Researcher: The surface this binder covers on a glutaredoxin from Pseudomonadota takes in two loops and the helices beside them.

The target sequence is MKSVEIYTSPLCGFCHAAKRLLKQKGVEFSEVNVLTNPGRKQEMIQRANGGYTVPQIFIGETHVGGCDELYALEQAGKLDPLLAA

The starting design, a 92-residue minibinder, is GEEEEFARDASRFISAMIREMSPELLALAIREYLRENGVDLPADMSPEELIRALEDWIDRNLGGGPRLARSLRHQAAFLRLFIRHFRRKLAQ

A model of the two together, with the target as the first chain:
């Protein structure tokens, strides 16, 4: 099972929506709160190739993007295969 | 429907956040959200002043009602729920 990591901040409703989808799928994920871990925001930006907004979602080494991208994968039936690979 | 389910789940998440984070950290969260959206606030604002600043920002930028994209309506709803819970905490 691929590792799942999501970068978040406390007032991010998109982050809440993304986590809700992952929880609905029964996925274990780690959360990096960039407000309480300010040094981890630059890490996020580098891994996201310049993306500086939350959420940023990584499944294994794959950069999914944000909430809209995660939901698009789910709607296309592509999220489960990505998680399983 | 969908809007009610989002709000119910968000309210549970926000209640836990308000319980676990200090008022100082909650205030910082408001400042950082607004800074990321182009608003720099004076350093010496009270928690209530920060809440009002966030509320004003929501009204100006996310106040389009049903014309907003779904994700923006959800962000607005999330922030308004946060404000409601934070005010309640401050009143204790």
């Amino acid at each position: 099972m691929k590792s799942v990591e999501i970068y978040t901040s406390p007032l991010c409703g998109f982050c809440h929506a993304a986590k809700r989808l992952l929880k609905q799928k029964g996925v274990e994920f780690s959360e990096v709160n960039v407000l309480t871990n300010p040094g981890r925001k630059q890490e996020m930006i580098q891994r996201a190739n310049g993306g500086y907004t939350v959420p940023q979602i990584f499944i294994g080494e794959t950069h999914v993007g944000g909430c809209d991208e995660l939901y698009a994968l789910e709607q296309a039936g592509k999220l489960d295969p990505l998680l399983a690979a | 429907g969908e809007e009610e389910e989002f709000a119910r789940d968000a309210s549970r998440f926000i209640s836990a956040m308000i319980r676990e984070m200090s008022p100082e950290l909650l205030a910082l969260a408001i400042r950082e959200y607004l800074r990321e959206n182009g608003v720099d606030l004076p350093a010496d604002m009270s928690p209530e002043e920060l809440i009002r600043a966030l509320e004003d920002w929501i009204d100006r930028n996310l106040g389009g009602g049903p014309r907003l994209a779904r994700s923006l309506r959800h962000q607005a709803a999330f922030l308004r729920l946060f404000i409601r819970h934070f005010r309640r905490k401050l009143a204790q």

Modeller: Structures and outcomes alike are computed predictions, with nothing measured in a lab. Each binder mutation is compared with the working design, the best so far.

Researcher: Binder Glu5, in helix 1, grazes target Arg20. True or false: E5D strengthens predicted binding.

Modeller: False; predicted binding is essentially unchanged. Asp5 keeps the charge and the marginal contact.

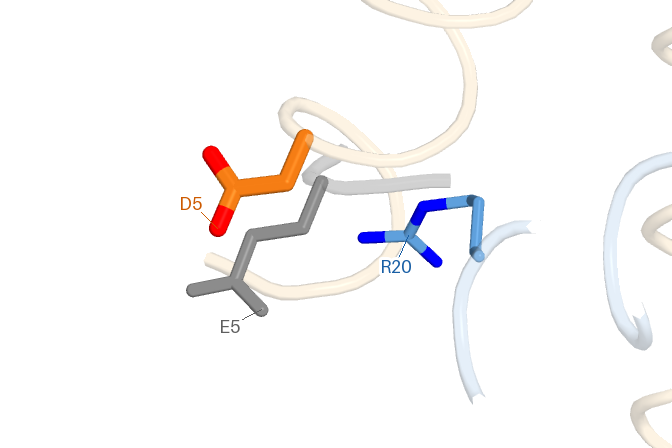
E5D beside target Arg20, with the old side chain gray, the new one orange and target residues blue. These views use one predicted model apiece and draw its polar contacts as dashes; the description keeps to bonds found in a majority of the models.

Researcher: Binder Tyr33, in helix 2, rests against target Leu11. Assume Y33F is introduced. Is binding predicted to drop?

Modeller: No, it's predicted to stay level. Phe33 still meets Leu11, so the hydroxyl seems dispensable.

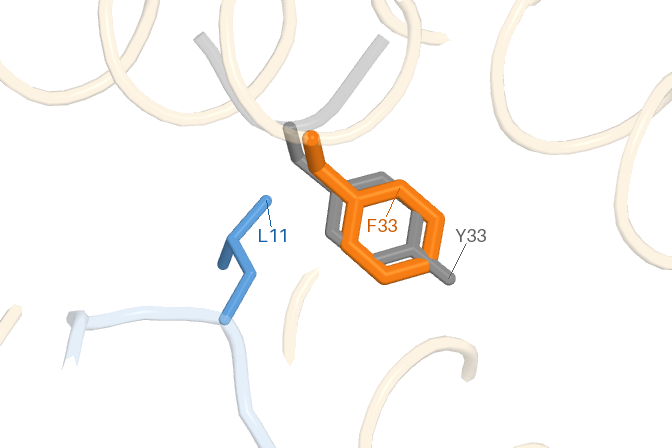
Y33F beside target Leu11.

Researcher: Binder Ala29, also in helix 2, sits against target Pro10 and Leu11. Is predicted binding preserved, improved or reduced following A29L?

Modeller: Reduced, with no reliable placement of the binder. Leucine is probably too bulky for this space.

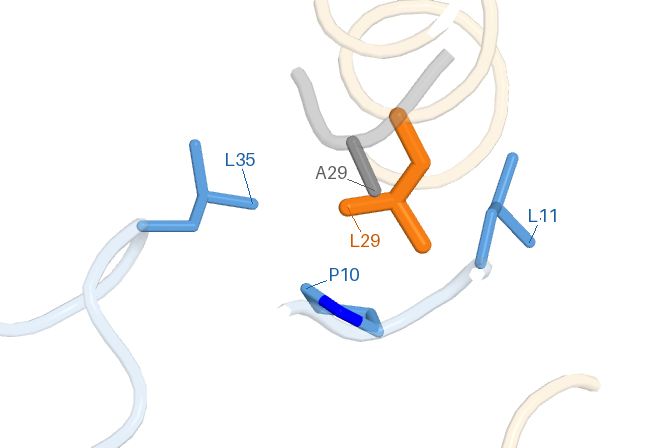
A29L with target Pro10, Leu11 and Leu35.

Researcher: Label A29T, at that same alanine, as gain, loss or neutral.

Modeller: A predicted loss, again with an uncertain pose. Even threonine's short, branched side chain may crowd the target loop.

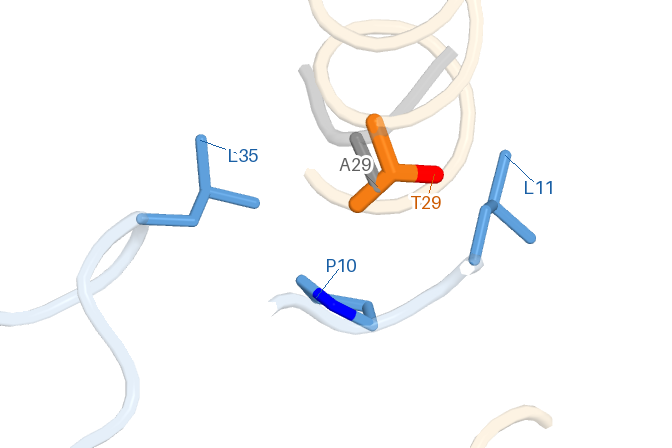
A29T with target Pro10, Leu11 and Leu35.

Researcher: Binder Ser71, in helix 4, touches target Phe14. If the working design acquires S71K, which way does predicted binding move?

Modeller: Probably nowhere. Lys71 keeps that contact and forms a salt bridge with target Asp68, while binder Asp9 loses packing against target Arg20. The new charge pair may only repay the cost of shedding water.

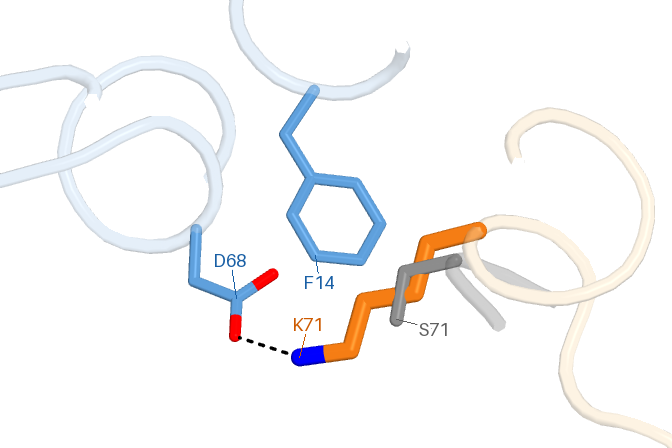
S71K with target Phe14 and Asp68.

Researcher: Binder Leu79, in helix 4, leans on target Leu11. True or false: L79F strengthens predicted binding.

Modeller: False; predicted binding gets weaker, and no dependable pose emerges. A rigid ring may not fit where leucine does.

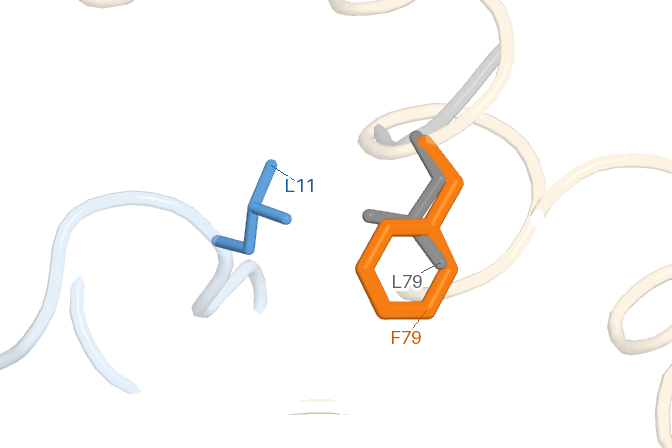
L79F beside target Leu11.

Researcher: Binder Ile30, in helix 2, just brushes target Leu11. With I30V, is binding predicted to drop?

Modeller: No, it's predicted to hold steady. Valine also brushes Leu11, suggesting the missing methyl group contributes little.

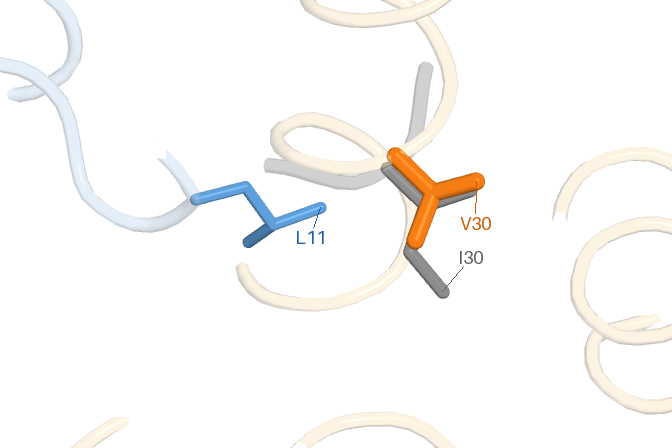
I30V beside target Leu11.

Researcher: Back at binder Leu79, against target Leu11, does L79M preserve, improve or reduce predicted binding?

Modeller: It preserves it. Met79 hardly reaches Leu11, but binder Leu54 now meets it. Flexible methionine can presumably adapt where phenylalanine cannot.

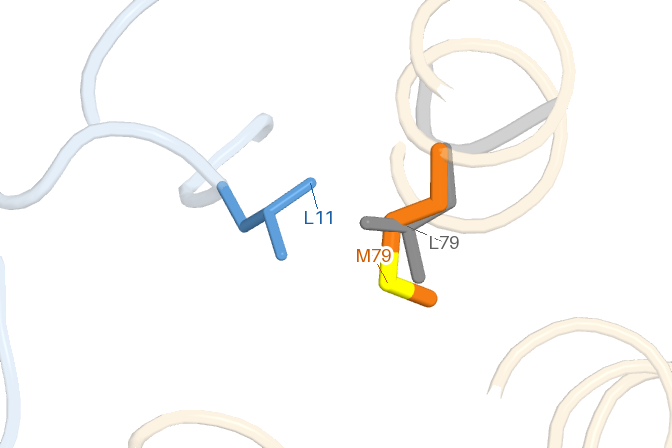
L79M beside target Leu11.

Researcher: Binder Gln75, in helix 4, hydrogen-bonds to the backbone of target Leu11 and Gly13 and lies against Phe14. Is Q75L a gain, a loss or neutral?

Modeller: A large predicted loss, leaving the pose uncertain. Leucine's side chain cannot form those hydrogen bonds, and would likely cover polar backbone groups without satisfying them.

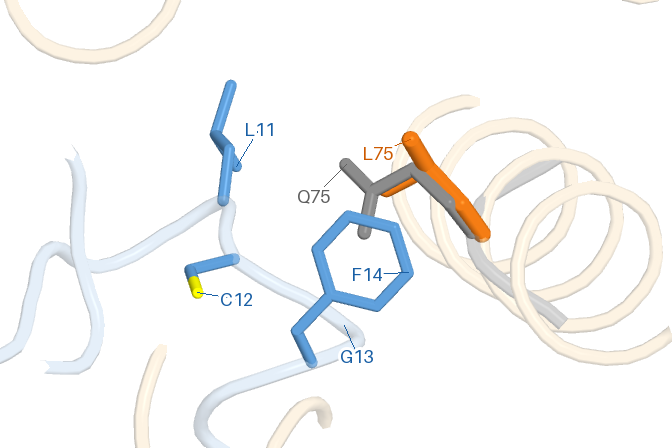
Q75L laid onto the earlier design's pose, with target Leu11, Cys12, Gly13 and Phe14.

Researcher: Binder Glu36, in helix 2, forms a salt bridge with target Lys41. Where would E36D move predicted binding?

Modeller: Most likely it stays flat. The shorter acid still reaches Lys41. No mutation so far is carried forward.

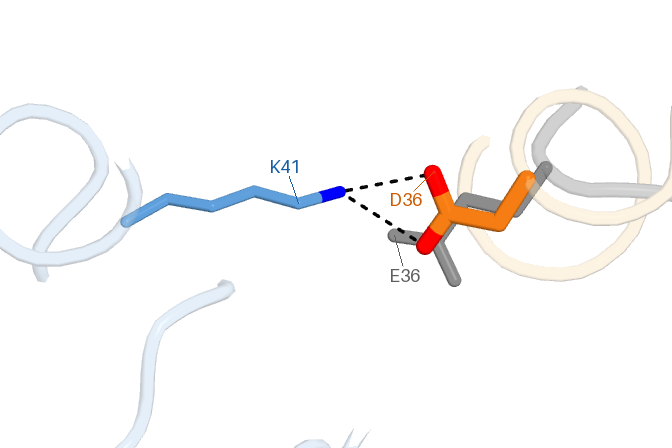
E36D beside target Lys41.

Researcher: Binder Phe78, in helix 4, covers target Leu11, Cys12, Gly13 and His16. True or false: F78Y strengthens predicted binding.

Modeller: True, predicted binding improves, and Tyr78 joins the working design. The ring keeps its contacts while the hydroxyl hydrogen-bonds to the backbone of target Pro10. That added bond probably explains the gain.

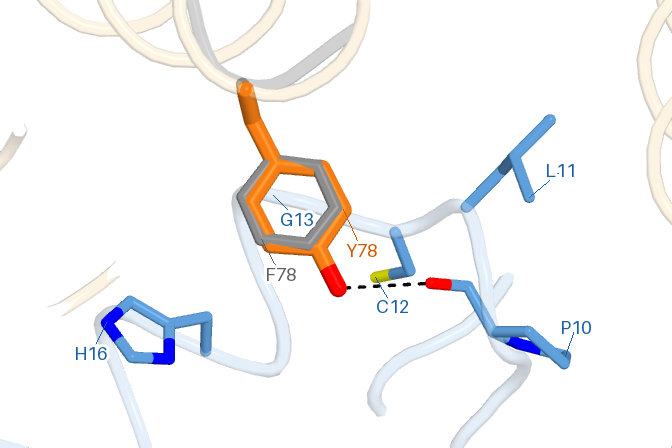
F78Y with target Pro10, Leu11, Cys12, Gly13 and His16.

Researcher: Binder Phe13, in helix 1, lies against target His16. Assuming F13H, is binding predicted to drop?

Modeller: No, it's predicted to stay level, so Phe13 remains. Histidine also meets His16, suggesting either flat ring serves.

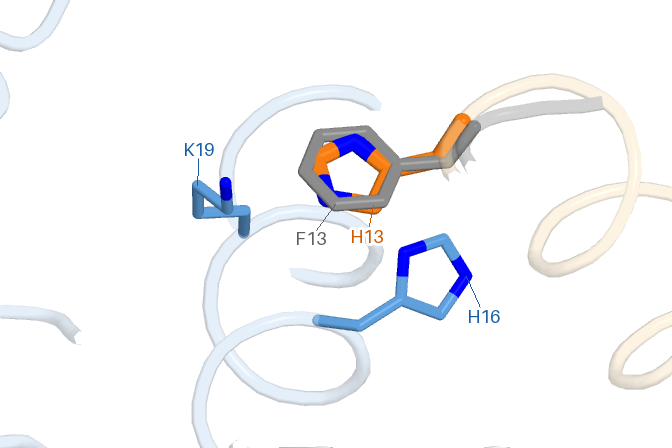
F13H with target His16 and Lys19.

Researcher: Binder Met21, in a loop, rests on target Pro10. Is predicted binding preserved, improved or reduced following M21I?

Modeller: Reduced. Ile21 only skims Pro10, and binder Glu32 loses contact with target Leu35. Although contacts appear elsewhere, branched isoleucine seems to lack the reach needed here.

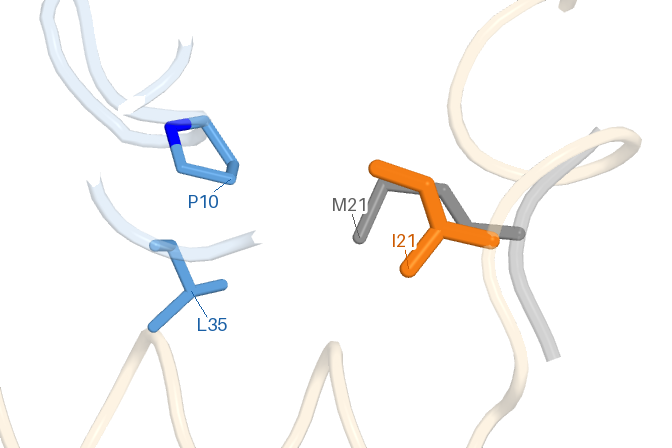
M21I with target Pro10 and Leu35.

Researcher: In the working design, binder Glu5 now lies along target Arg20 and forms a salt bridge with it. Label E5W as gain, loss or neutral.

Modeller: A predicted loss. Tryptophan still touches Arg20 but forfeits the salt bridge, so charge appears more useful here than bulk.

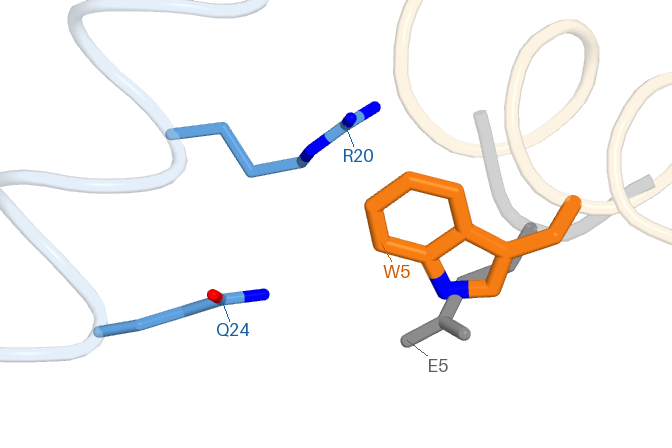
E5W with target Arg20 and Gln24.

Researcher: Binder Ala10, in helix 1, now scarcely contacts target His16. If the working design acquires A10L, which way does predicted binding move?

Modeller: Upward, most likely, and by a large margin, so Leu10 is carried forward with Tyr78. Leucine packs against His16, plausibly filling a gap. Binder Asp9 also gains a hydrogen bond to target His16, and binder His74 gains one to the backbone of target Gly13. Binder Glu5 loses its salt bridge, but the interface as a whole may settle more closely.

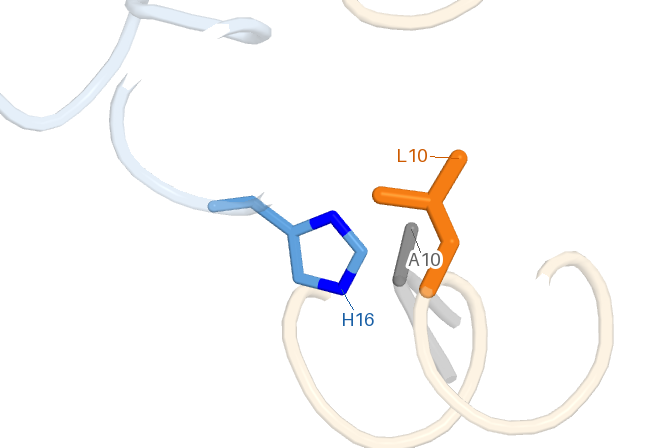
A10L beside target His16.

Researcher: Assume L10T replaces that leucine against target His16. Is binding predicted to drop?

Modeller: Yes, it's predicted to drop. Thr10 touches His16 and even hydrogen-bonds to it, while binder Leu25 loses contact with target Thr36. The polar bond apparently cannot replace leucine's larger nonpolar surface.

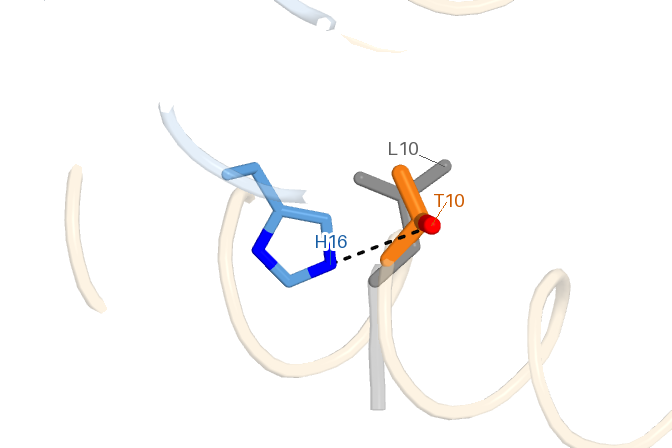
L10T beside target His16.

Researcher: Binder Tyr33 still rests against target Leu11. Does Y33I preserve, improve or reduce predicted binding?

Modeller: It reduces it sharply. Ile33 still meets Leu11, so the contacts don't explain this. Since phenylalanine is tolerated, an aromatic ring may support the local shape.

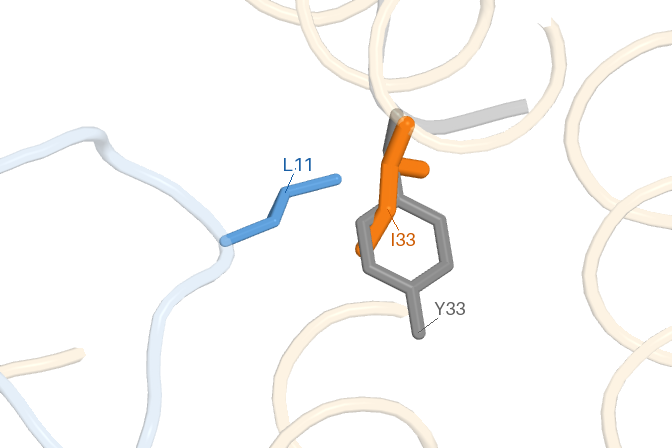
Y33I beside target Leu11.

Researcher: Binder Ala29 is tucked against target Pro10 and Leu11. Is A29V a gain, a loss or neutral?

Modeller: A large predicted loss. Valine keeps those contacts and reaches target Leu35, but binder Leu28 loses its own contact with Leu35. Like leucine and threonine, valine probably stops helix 2 from seating closely.

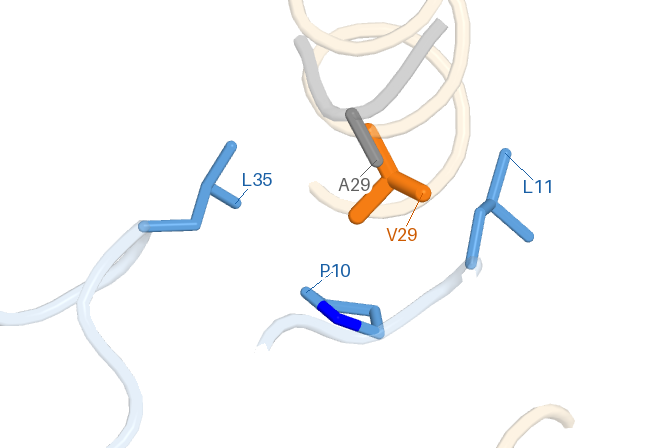
A29V with target Pro10, Leu11 and Leu35.

Researcher: Which design is best overall?

Modeller: The one carrying F78Y and A10L. It is predicted to bind far better than the start, and its interface is modelled with confidence.

Its sequence is GEEEEFARDLSRFISAMIREMSPELLALAIREYLRENGVDLPADMSPEELIRALEDWIDRNLGGGPRLARSLRHQAAYLRLFIRHFRRKLAQ

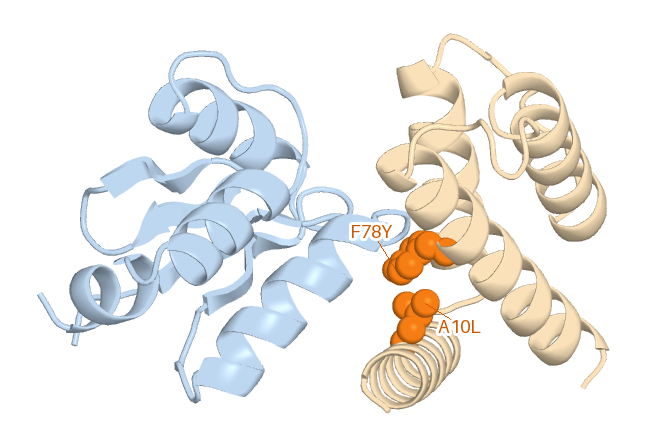
The final complex, with the target pale blue, the binder pale orange and the side chains changed by A10L and F78Y as orange spheres.

Researcher: What does this target want from a binder?

Modeller: The predictions favor snug nonpolar packing around target Pro10 and Leu11, with hydrogen bonds from binder Gln75 and Tyr78 to the nearby backbone. On the binder, that packing calls for tiny alanine at 29, an aromatic ring at 33, long methionine at 21, and leucine or methionine at 79. Against target His16, they favor leucine at binder position 10 and accept either ring tried at 13. Binder acids at 9 and 36 complement target Arg20 and Lys41, though an extra salt bridge from position 71 brings no predicted benefit.

They argue against enlarging binder position 29, or placing tryptophan at 5, threonine at 10, isoleucine at 21 or 33, leucine at 75 or phenylalanine at 79. Added bulk appears to help where there is room for it and no polar partner is left unsatisfied.